# Side-chain swaps in a minibinder for a SnoaL-like domain protein

The target is a SnoaL-like domain protein: MMVKEAENLENQENLELFCNEWLNAWTGNKPKNLIDFYADDTYYRDPANSEGINGCEHLLNYFEKLLKRNPNWKWELIELFPTEKGFNFKWKSTIPIGTEQIIEYGMDIVELEPSNKRKIKRNEVYFDRTQFFSTLKKKM

Starting binder: LPTPLEVVKYLVNLAKKSGAMTPKIKSLLDKLLDKAEKGEFDDESLDLLDEFFDAYEDDPNFSPDDGFQFESFIITSTFRQQ

Here is the predicted structure of the unmutated complex.
Amino acid sequence: MMVKEAENLENQENLELFCNEWLNAWTGNKPKNLIDFYADDTYYRDPANSEGINGCEHLLNYFEKLLKRNPNWKWELIELFPTEKGFNFKWKSTIPIGTEQIIEYGMDIVELEPSNKRKIKRNEVYFDRTQFFSTLKKKM
Amino acid sequence: LPTPLEVVKYLVNLAKKSGAMTPKIKSLLDKLLDKAEKGEFDDESLDLLDEFFDAYEDDPNFSPDDGFQFESFIITSTFRQQ
């Protein structure tokens, strides 16, 4: 029992460390650093790409554009839930807009490469975009 | 929710105000406007949007502020929802 509990706490801590390192790569215009967290044959989707992006080459192209255009987005790990193949987690996003900011919360599914737990095999991002659309509408 | 047509009209005004209405940017915006007016929201529309953002960000008059990063993500999402 105590060995199992220590192993669970160590697994939780190791996944949180990985997640925090990975989230740091989402801030700034560093697409080569971000893509290094992904397996060669990874799958990625977010609300803007609901049909998904397959493979690191296509995903790097997307990250290059996304990060170039969004260097100041900030990401915080709020809560992480270990799974058999990786983890799911809740994040907080802070997006500066002039003198104001947008705070958004969301969730990711993350599956790690079985042979290399430092590489993401599957990443799915989920959040409600209503606040984003409302903010854009105000500028129009 | 803003419509693709409303978004393209906003981009046209943005390019005019910033002084970035080059022949390339005008051509891209004219094509995007035509697609939006016809209700055609396909892969070509997404490619045109991407080309516009690349050309606009490379323009000497471009001055990125915190709002523009947000706009490119949301504007692309607007077209994909169609």

All structures and binding effects here are model predictions, and experiments might show something different.

1. What happens when the binder takes three swaps: aspartate 54 to phenylalanine, phenylalanine 73 to leucine and isoleucine 75 to leucine? Predicted binding is reduced, and the candidate cannot be placed reliably. In the starting binder, Asp54 forms a salt bridge with target Arg69, Phe73 rests against target Ala48, Trp73, Phe127 and Phe132, and Ile75 grazes target Leu136. Losing the charge or the ring could be responsible.

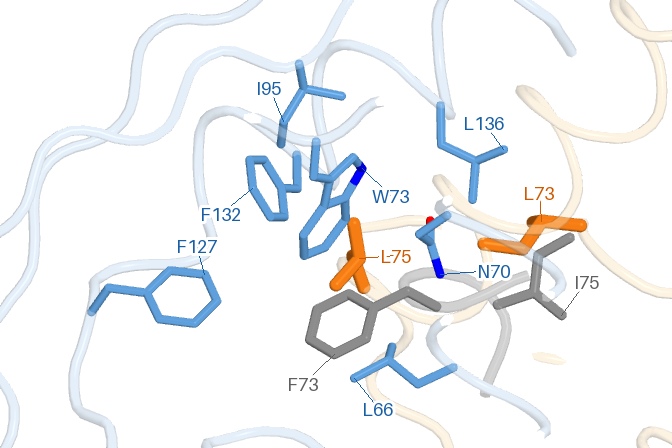
Phenylalanine 73 to leucine and isoleucine 75 to leucine, overlaid on the earlier pose near target Trp73, Phe127 and Leu136, with old side chains gray, new ones orange and target residues blue. Here and below, any dashes link polar atoms that lie close in one sampled model; the text goes by what most predictions agree on, which may be fewer bonds.

2. What about aspartate 54 to tyrosine with glutamate 57 to lysine? Predicted binding is reduced, again without a dependable pose. Both acids pair with target Arg69 in the current lead, and Glu57 also pairs with target Lys68. Removing them and adding a positive charge probably suits this basic patch poorly.

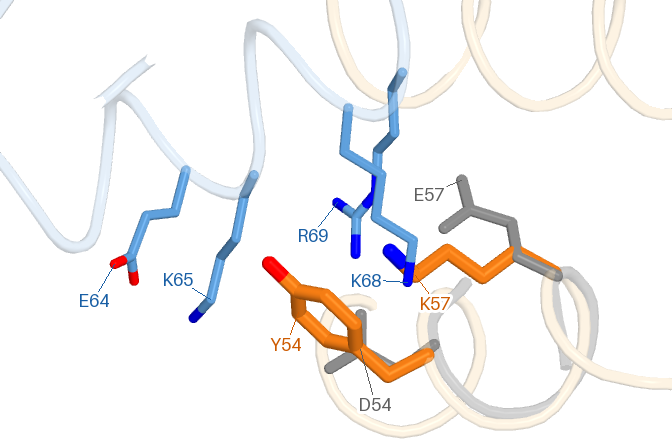
Aspartate 54 to tyrosine and glutamate 57 to lysine, overlaid on the earlier pose near target Lys68 and Arg69.

3. How does leucine 14 to lysine fare alongside phenylalanine 70 to tryptophan? The pair improves predicted binding and becomes the current lead. Trp70 keeps the backbone hydrogen bond to target Asn70 and the packing against Ile97, Thr135 and Leu136, while its larger ring also reaches the target's Ile95, Ile102 and Phe132. Neither residue at 14 makes lasting target contact. This candidate alone cannot assign the credit.

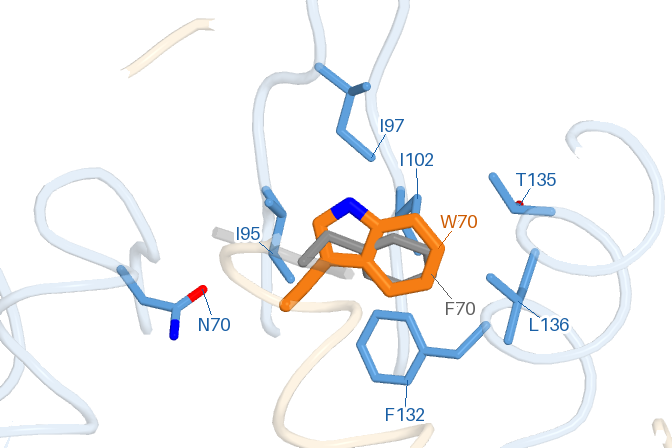
Phenylalanine 70 to tryptophan among target Ile95, Ile97, Ile102 and Phe132.

4. Does tryptophan 70 to phenylalanine, by itself, matter? Predicted binding is essentially unchanged, so the current lead keeps Trp70. Phe70 loses target Ile102 and Leu136 but meets Trp73 and retains the backbone bond. Either ring seems adequate, which suggests that Lys14 contributed to the earlier gain, although its contacts do not show how.

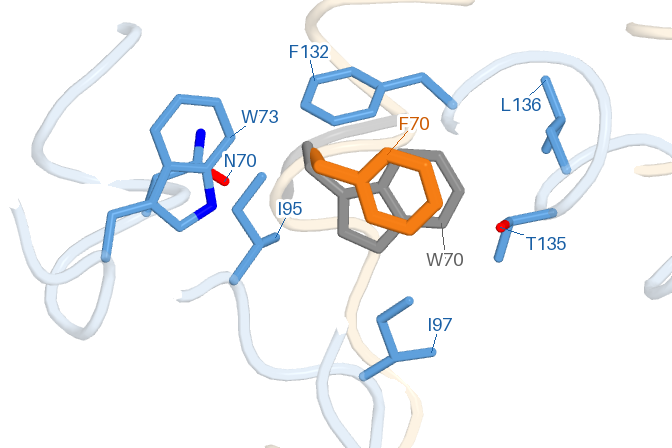
Tryptophan 70 to phenylalanine near target Trp73, Ile95 and Ile97.

5. Suppose tryptophan 70 to phenylalanine comes with threonine 76 to leucine? This combination reduces predicted binding. Phe70 lacks the backbone bond to target Asn70, and Leu76 gives up threonine's contact with target Ala48, only brushing Arg69. Since Phe70 alone is neutral, leucine or the pairing is the likelier cause.

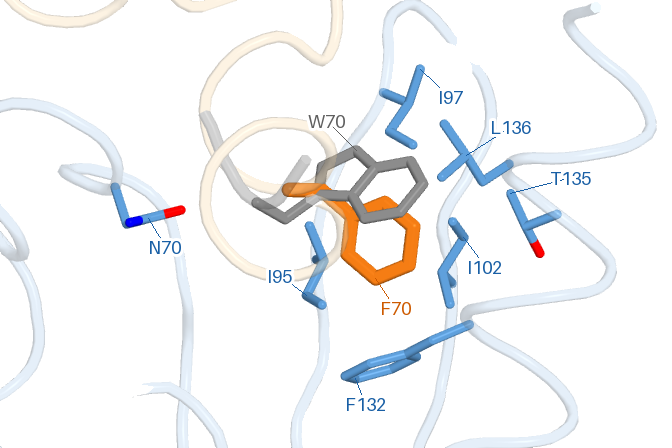
Tryptophan 70 to phenylalanine near target Asn70, Ile102 and Leu136.

6. What does leucine 1 to methionine do? Predicted binding is improved, and Met1 is carried forward. Both residues lie against target Phe133, and binder Trp70 now also touches target Trp73. Flexible methionine may settle better on the Phe133 ring, though the contacts barely distinguish the two.

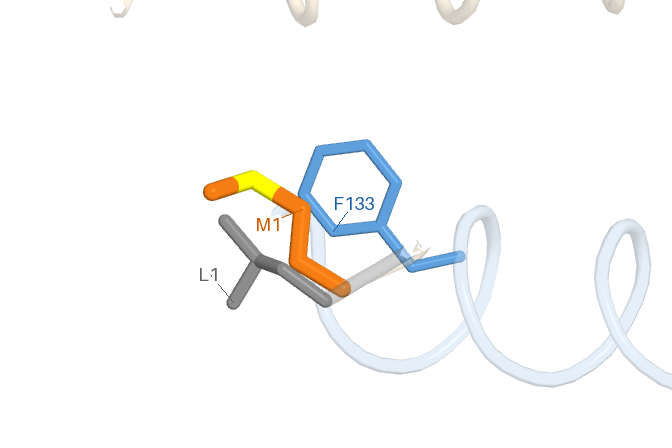
Leucine 1 to methionine beside target Phe133.

7. How does phenylalanine 73 to valine compare? It reduces predicted binding. In the binder's fourth helix, Phe73 spans the target's Asp46, Pro47, Ala48, Trp73 and Phe127, whereas valine reaches only Trp73. The short side chain probably leaves this pocket underfilled.

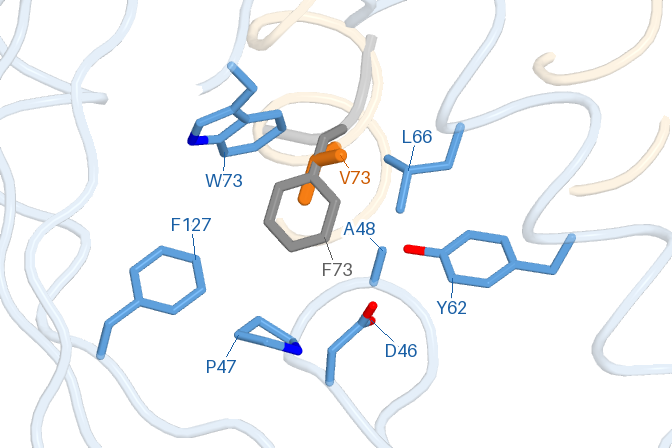
Phenylalanine 73 to valine among target Pro47, Ala48, Trp73 and Phe127.

8. What follows from tryptophan 70 to phenylalanine plus threonine 76 to isoleucine? Predicted binding is reduced. Phe70 keeps most of tryptophan's partners but loses target Leu136. Ile76 only skims target Ala48 and Arg69, and binder Ser77 stops packing against target Pro47 and Arg129. The helix may sit less well, but neither swap is isolated here.

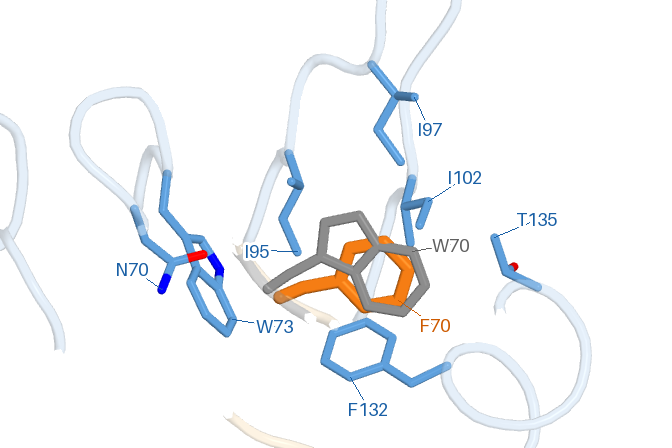
Tryptophan 70 to phenylalanine near target Trp73, Ile95 and Phe132.

9. What is the effect of aspartate 58 to glutamate with glutamine 69 to methionine? Together they reduce predicted binding. Asp58's faint contact with target Lys68 disappears. In the loop before the fourth helix, Met69 leans on target Arg69 in place of Gln69's backbone hydrogen bond to target Asn70, possibly loosening an anchor.

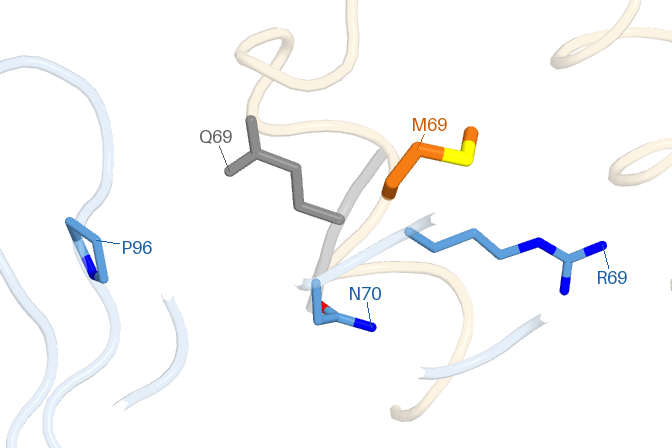
Glutamine 69 to methionine beside target Arg69 and Asn70.

10. Where do glutamate 6 to histidine, valine 7 to alanine and glutamate 57 to proline leave the binder? Its predicted binding is reduced. His6 touches target Met140 but forfeits the salt bridge to Lys137, and Ala7 scarcely reaches Met140, on which valine rests. Pro57 loses the salt bridge to target Arg69 and may distort the binder's third helix. Any of these could contribute.

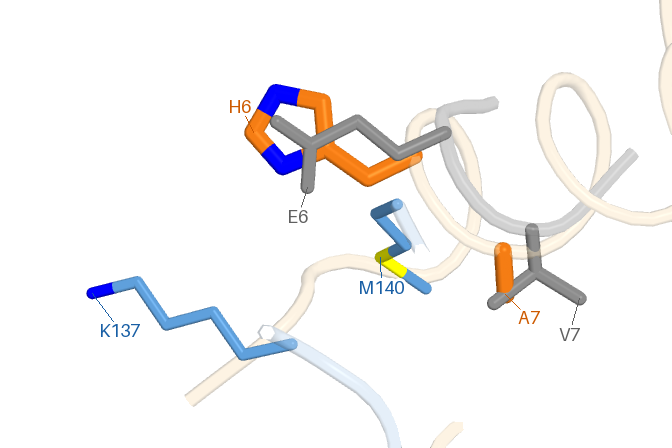
Glutamate 6 to histidine and valine 7 to alanine near target Lys137 and Met140.

11. And glutamate 71 to proline? Predicted binding is greatly reduced. Glu71 lies against target Leu136 and forms a salt bridge with Lys139, and proline does neither. Neighboring binder Trp70 also loses its backbone bond to target Asn70, so proline may disturb the local backbone as well as removing a useful charge.

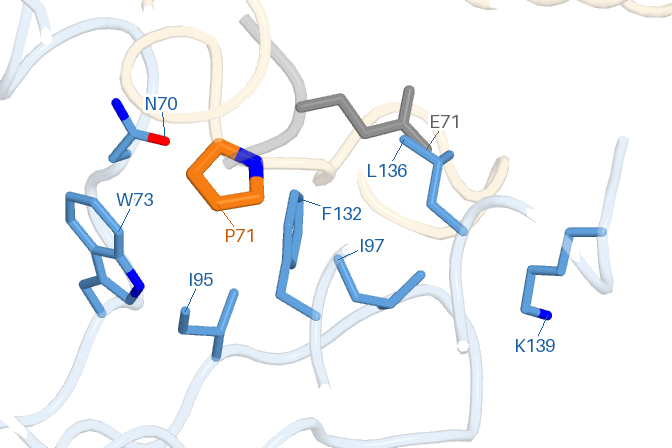
Glutamate 71 to proline near target Leu136 and Lys139.

12. How does the binder respond to phenylalanine 73 to tryptophan? Predicted binding is improved, making this the current lead. The new ring keeps target Ala48, Trp73 and Phe127, and exchanges Asp46 and Pro47 for Tyr62, Leu66 and Arg129. It also forms a hydrogen bond with Tyr62, which phenylalanine's side chain cannot do. Fuller packing and that bond plausibly explain the gain.

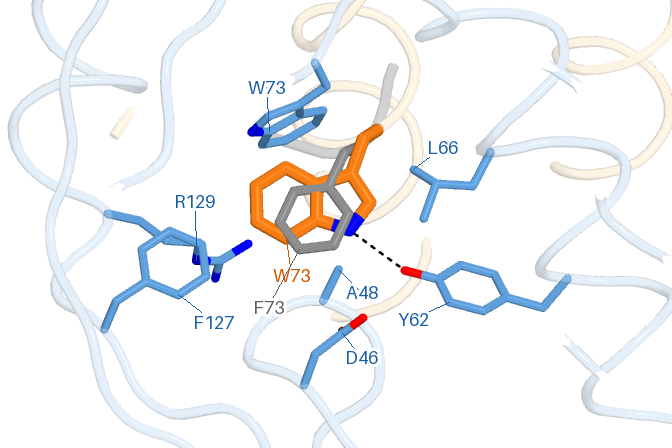
Phenylalanine 73 to tryptophan among target Tyr62, Leu66, Trp73 and Phe127.

13. What comes of threonine 78 to isoleucine? The swap improves predicted binding and is kept. Threonine hardly reaches target Phe133, while isoleucine packs against it, and binder Trp73 adds contact with target Phe132. A nonpolar side chain probably suits this aromatic surface better than a hydroxyl does.

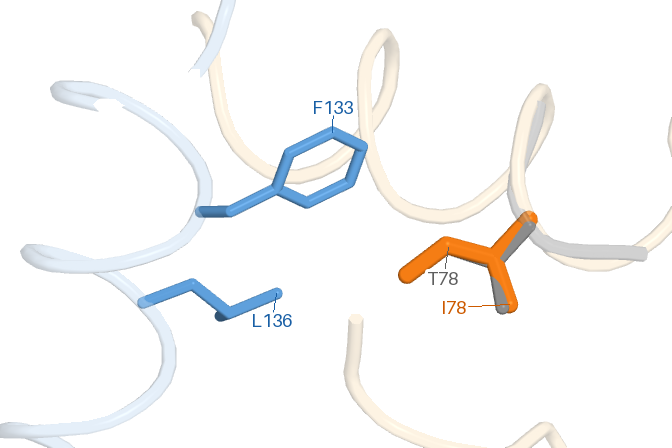
Threonine 78 to isoleucine near target Phe133 and Leu136.

14. What if the swaps are valine 7 to histidine, glutamine 69 to serine and tryptophan 73 to lysine? Predicted binding is sharply reduced, and no trustworthy pose emerges. In the current lead, Val7 touches target Met140, Gln69 bonds to target Asn70, and Trp73 fills the aromatic pocket. Putting lysine's charge in that pocket is a likely cost, though the other swaps may share the blame.

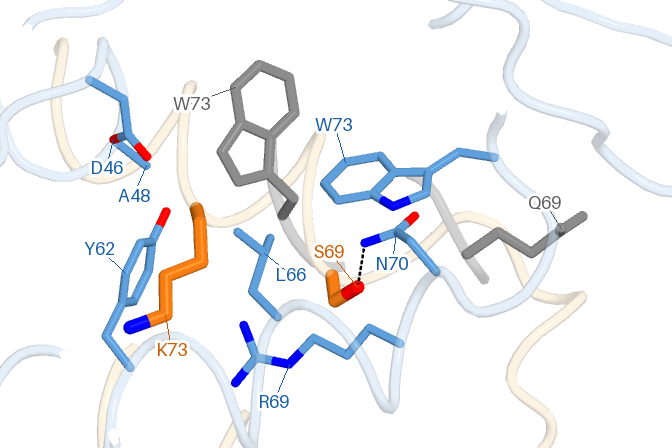
Tryptophan 73 to lysine and glutamine 69 to serine near target Tyr62, Asn70 and Trp73.

15. How do serine 45 to alanine, tryptophan 73 to phenylalanine and threonine 76 to isoleucine work together? Predicted binding is improved, and all three enter the current lead. Phe73 loses the bond to target Tyr62 but regains Asp46 and Pro47. Ile76 packs against target Ala48, which Thr76 no longer holds in the preceding lead. Position 45 stays clear of the target, though alanine may steady the third helix. No single swap can be credited, and since Ile76 also appears in candidate 8, its value may depend on its surroundings.

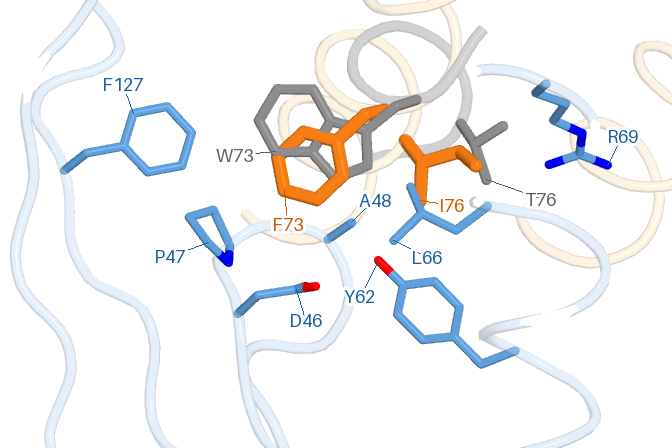
Tryptophan 73 to phenylalanine and threonine 76 to isoleucine near target Pro47, Ala48 and Tyr62.

16. What does glutamate 71 to lysine change? Predicted binding is greatly reduced. Lysine still touches target Leu136, but the salt bridge with target Lys139 gives way to contact between like charges. Binder Tyr10 also loses both of those partners. Together with the proline result, this suggests that the negative charge matters.

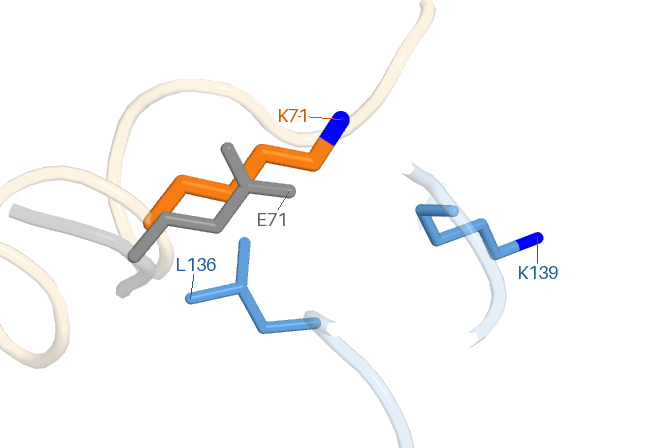
Glutamate 71 to lysine beside target Leu136 and Lys139.

17. What results from phenylalanine 53 to alanine, glutamate 57 to tyrosine and isoleucine 76 to tyrosine? There is a large reduction in predicted binding. Ala53 meets target Arg69, which Phe53 only grazes, but neither tyrosine holds a target contact. Glu57's light touch on target Lys68 and Arg69 is gone, as is Ile76's packing on Ala48. Binder Asp54 also loses its salt bridge to target Lys65, so the damage may be spread out.

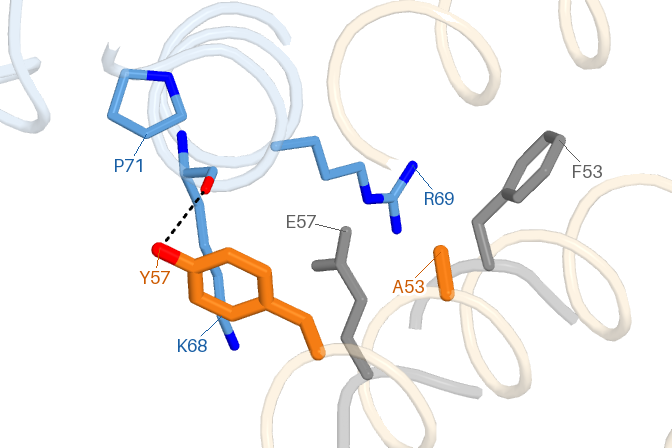
Glutamate 57 to tyrosine and phenylalanine 53 to alanine near target Lys68 and Arg69.

18. How about phenylalanine 53 to glutamine with phenylalanine 73 to isoleucine? Predicted binding is much reduced. Gln53 gains a hydrogen bond to target Arg69, but Ile73 reaches only target Leu66 and Trp73, leaving Asp46, Pro47, Ala48 and Phe127. This resembles the underfilling suspected with valine, although the swap at 53 could also hurt.

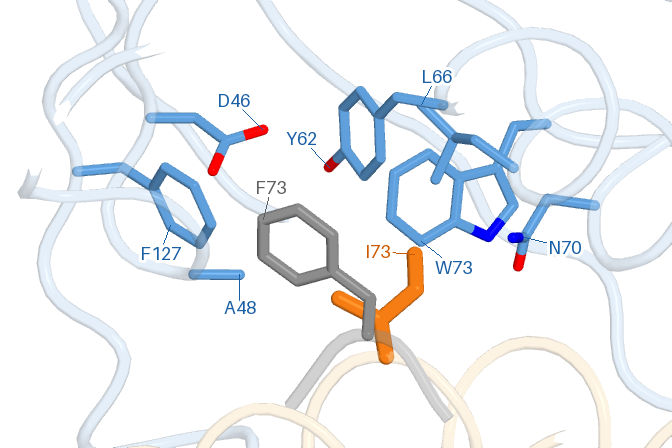
Phenylalanine 73 to isoleucine among target Ala48, Leu66, Trp73 and Phe127.

19. What does phenylalanine 53 to isoleucine do alone? It greatly reduces predicted binding. Isoleucine makes more contact with target Arg69, yet binder Asp54 loses its salt bridge to target Lys65, and binder Gln69 and Trp70 lose their backbone bonds to target Asn70. Phe53 may support the binder's own shape, which would fit the poor showing of the alanine and glutamine candidates too.

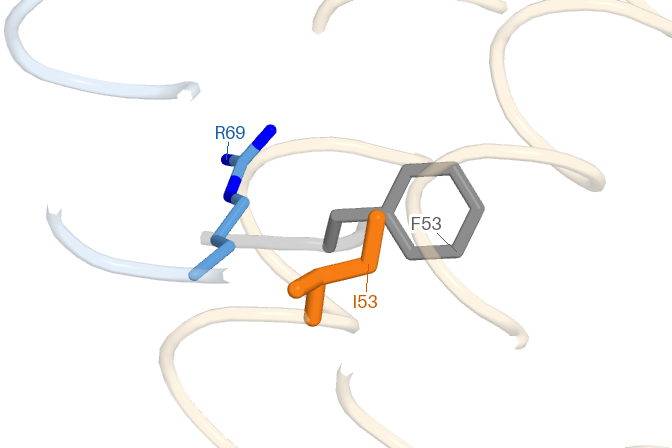
Phenylalanine 53 to isoleucine beside target Arg69.

Candidate 15 is the best overall, with a confidently modelled interface and greatly improved predicted binding over the start. It carries Met1, Lys14, Ala45, Trp70, Ile76 and Ile78.

Final binder: MPTPLEVVKYLVNKAKKSGAMTPKIKSLLDKLLDKAEKGEFDDEALDLLDEFFDAYEDDPNFSPDDGFQWESFIIISIFRQQ

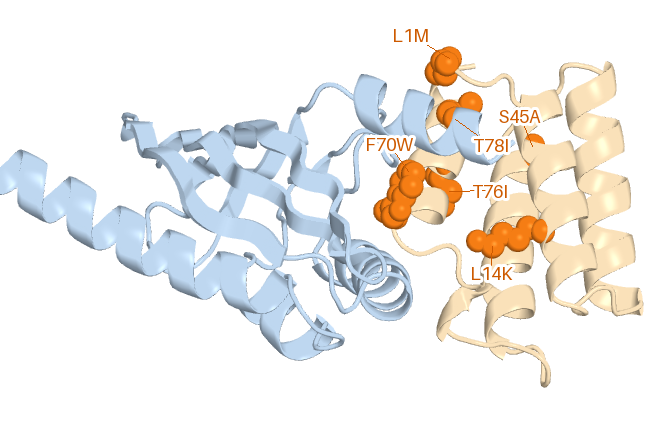
The final complex, with the target pale blue, the binder pale orange and side chains that differ from the start as orange spheres.

The predictions favor a fourth helix that presents aromatic rings at binder positions 70 and 73. Tryptophan or phenylalanine serves at either, with 70 facing target Ile95, Ile97 and Phe132, and 73 facing target Ala48, Trp73 and Phe127. Nonpolar Met1 and Ile78 suit target Phe133, and backbone bonds from binder positions 69 and 70 hold target Asn70.

Around this core, the models favor acids opposite the target's positive charges, most clearly Glu71 against Lys139. The final binder also sets Glu6 against target Lys137, and Asp50, Asp54 and Asp58 along the target's Lys65, Lys68 and Arg69 patch. The predictions argue against smaller aliphatic or charged side chains at 73, proline or lysine at 71, stripping acids from the third helix, and replacing Phe53, however little it touches the target.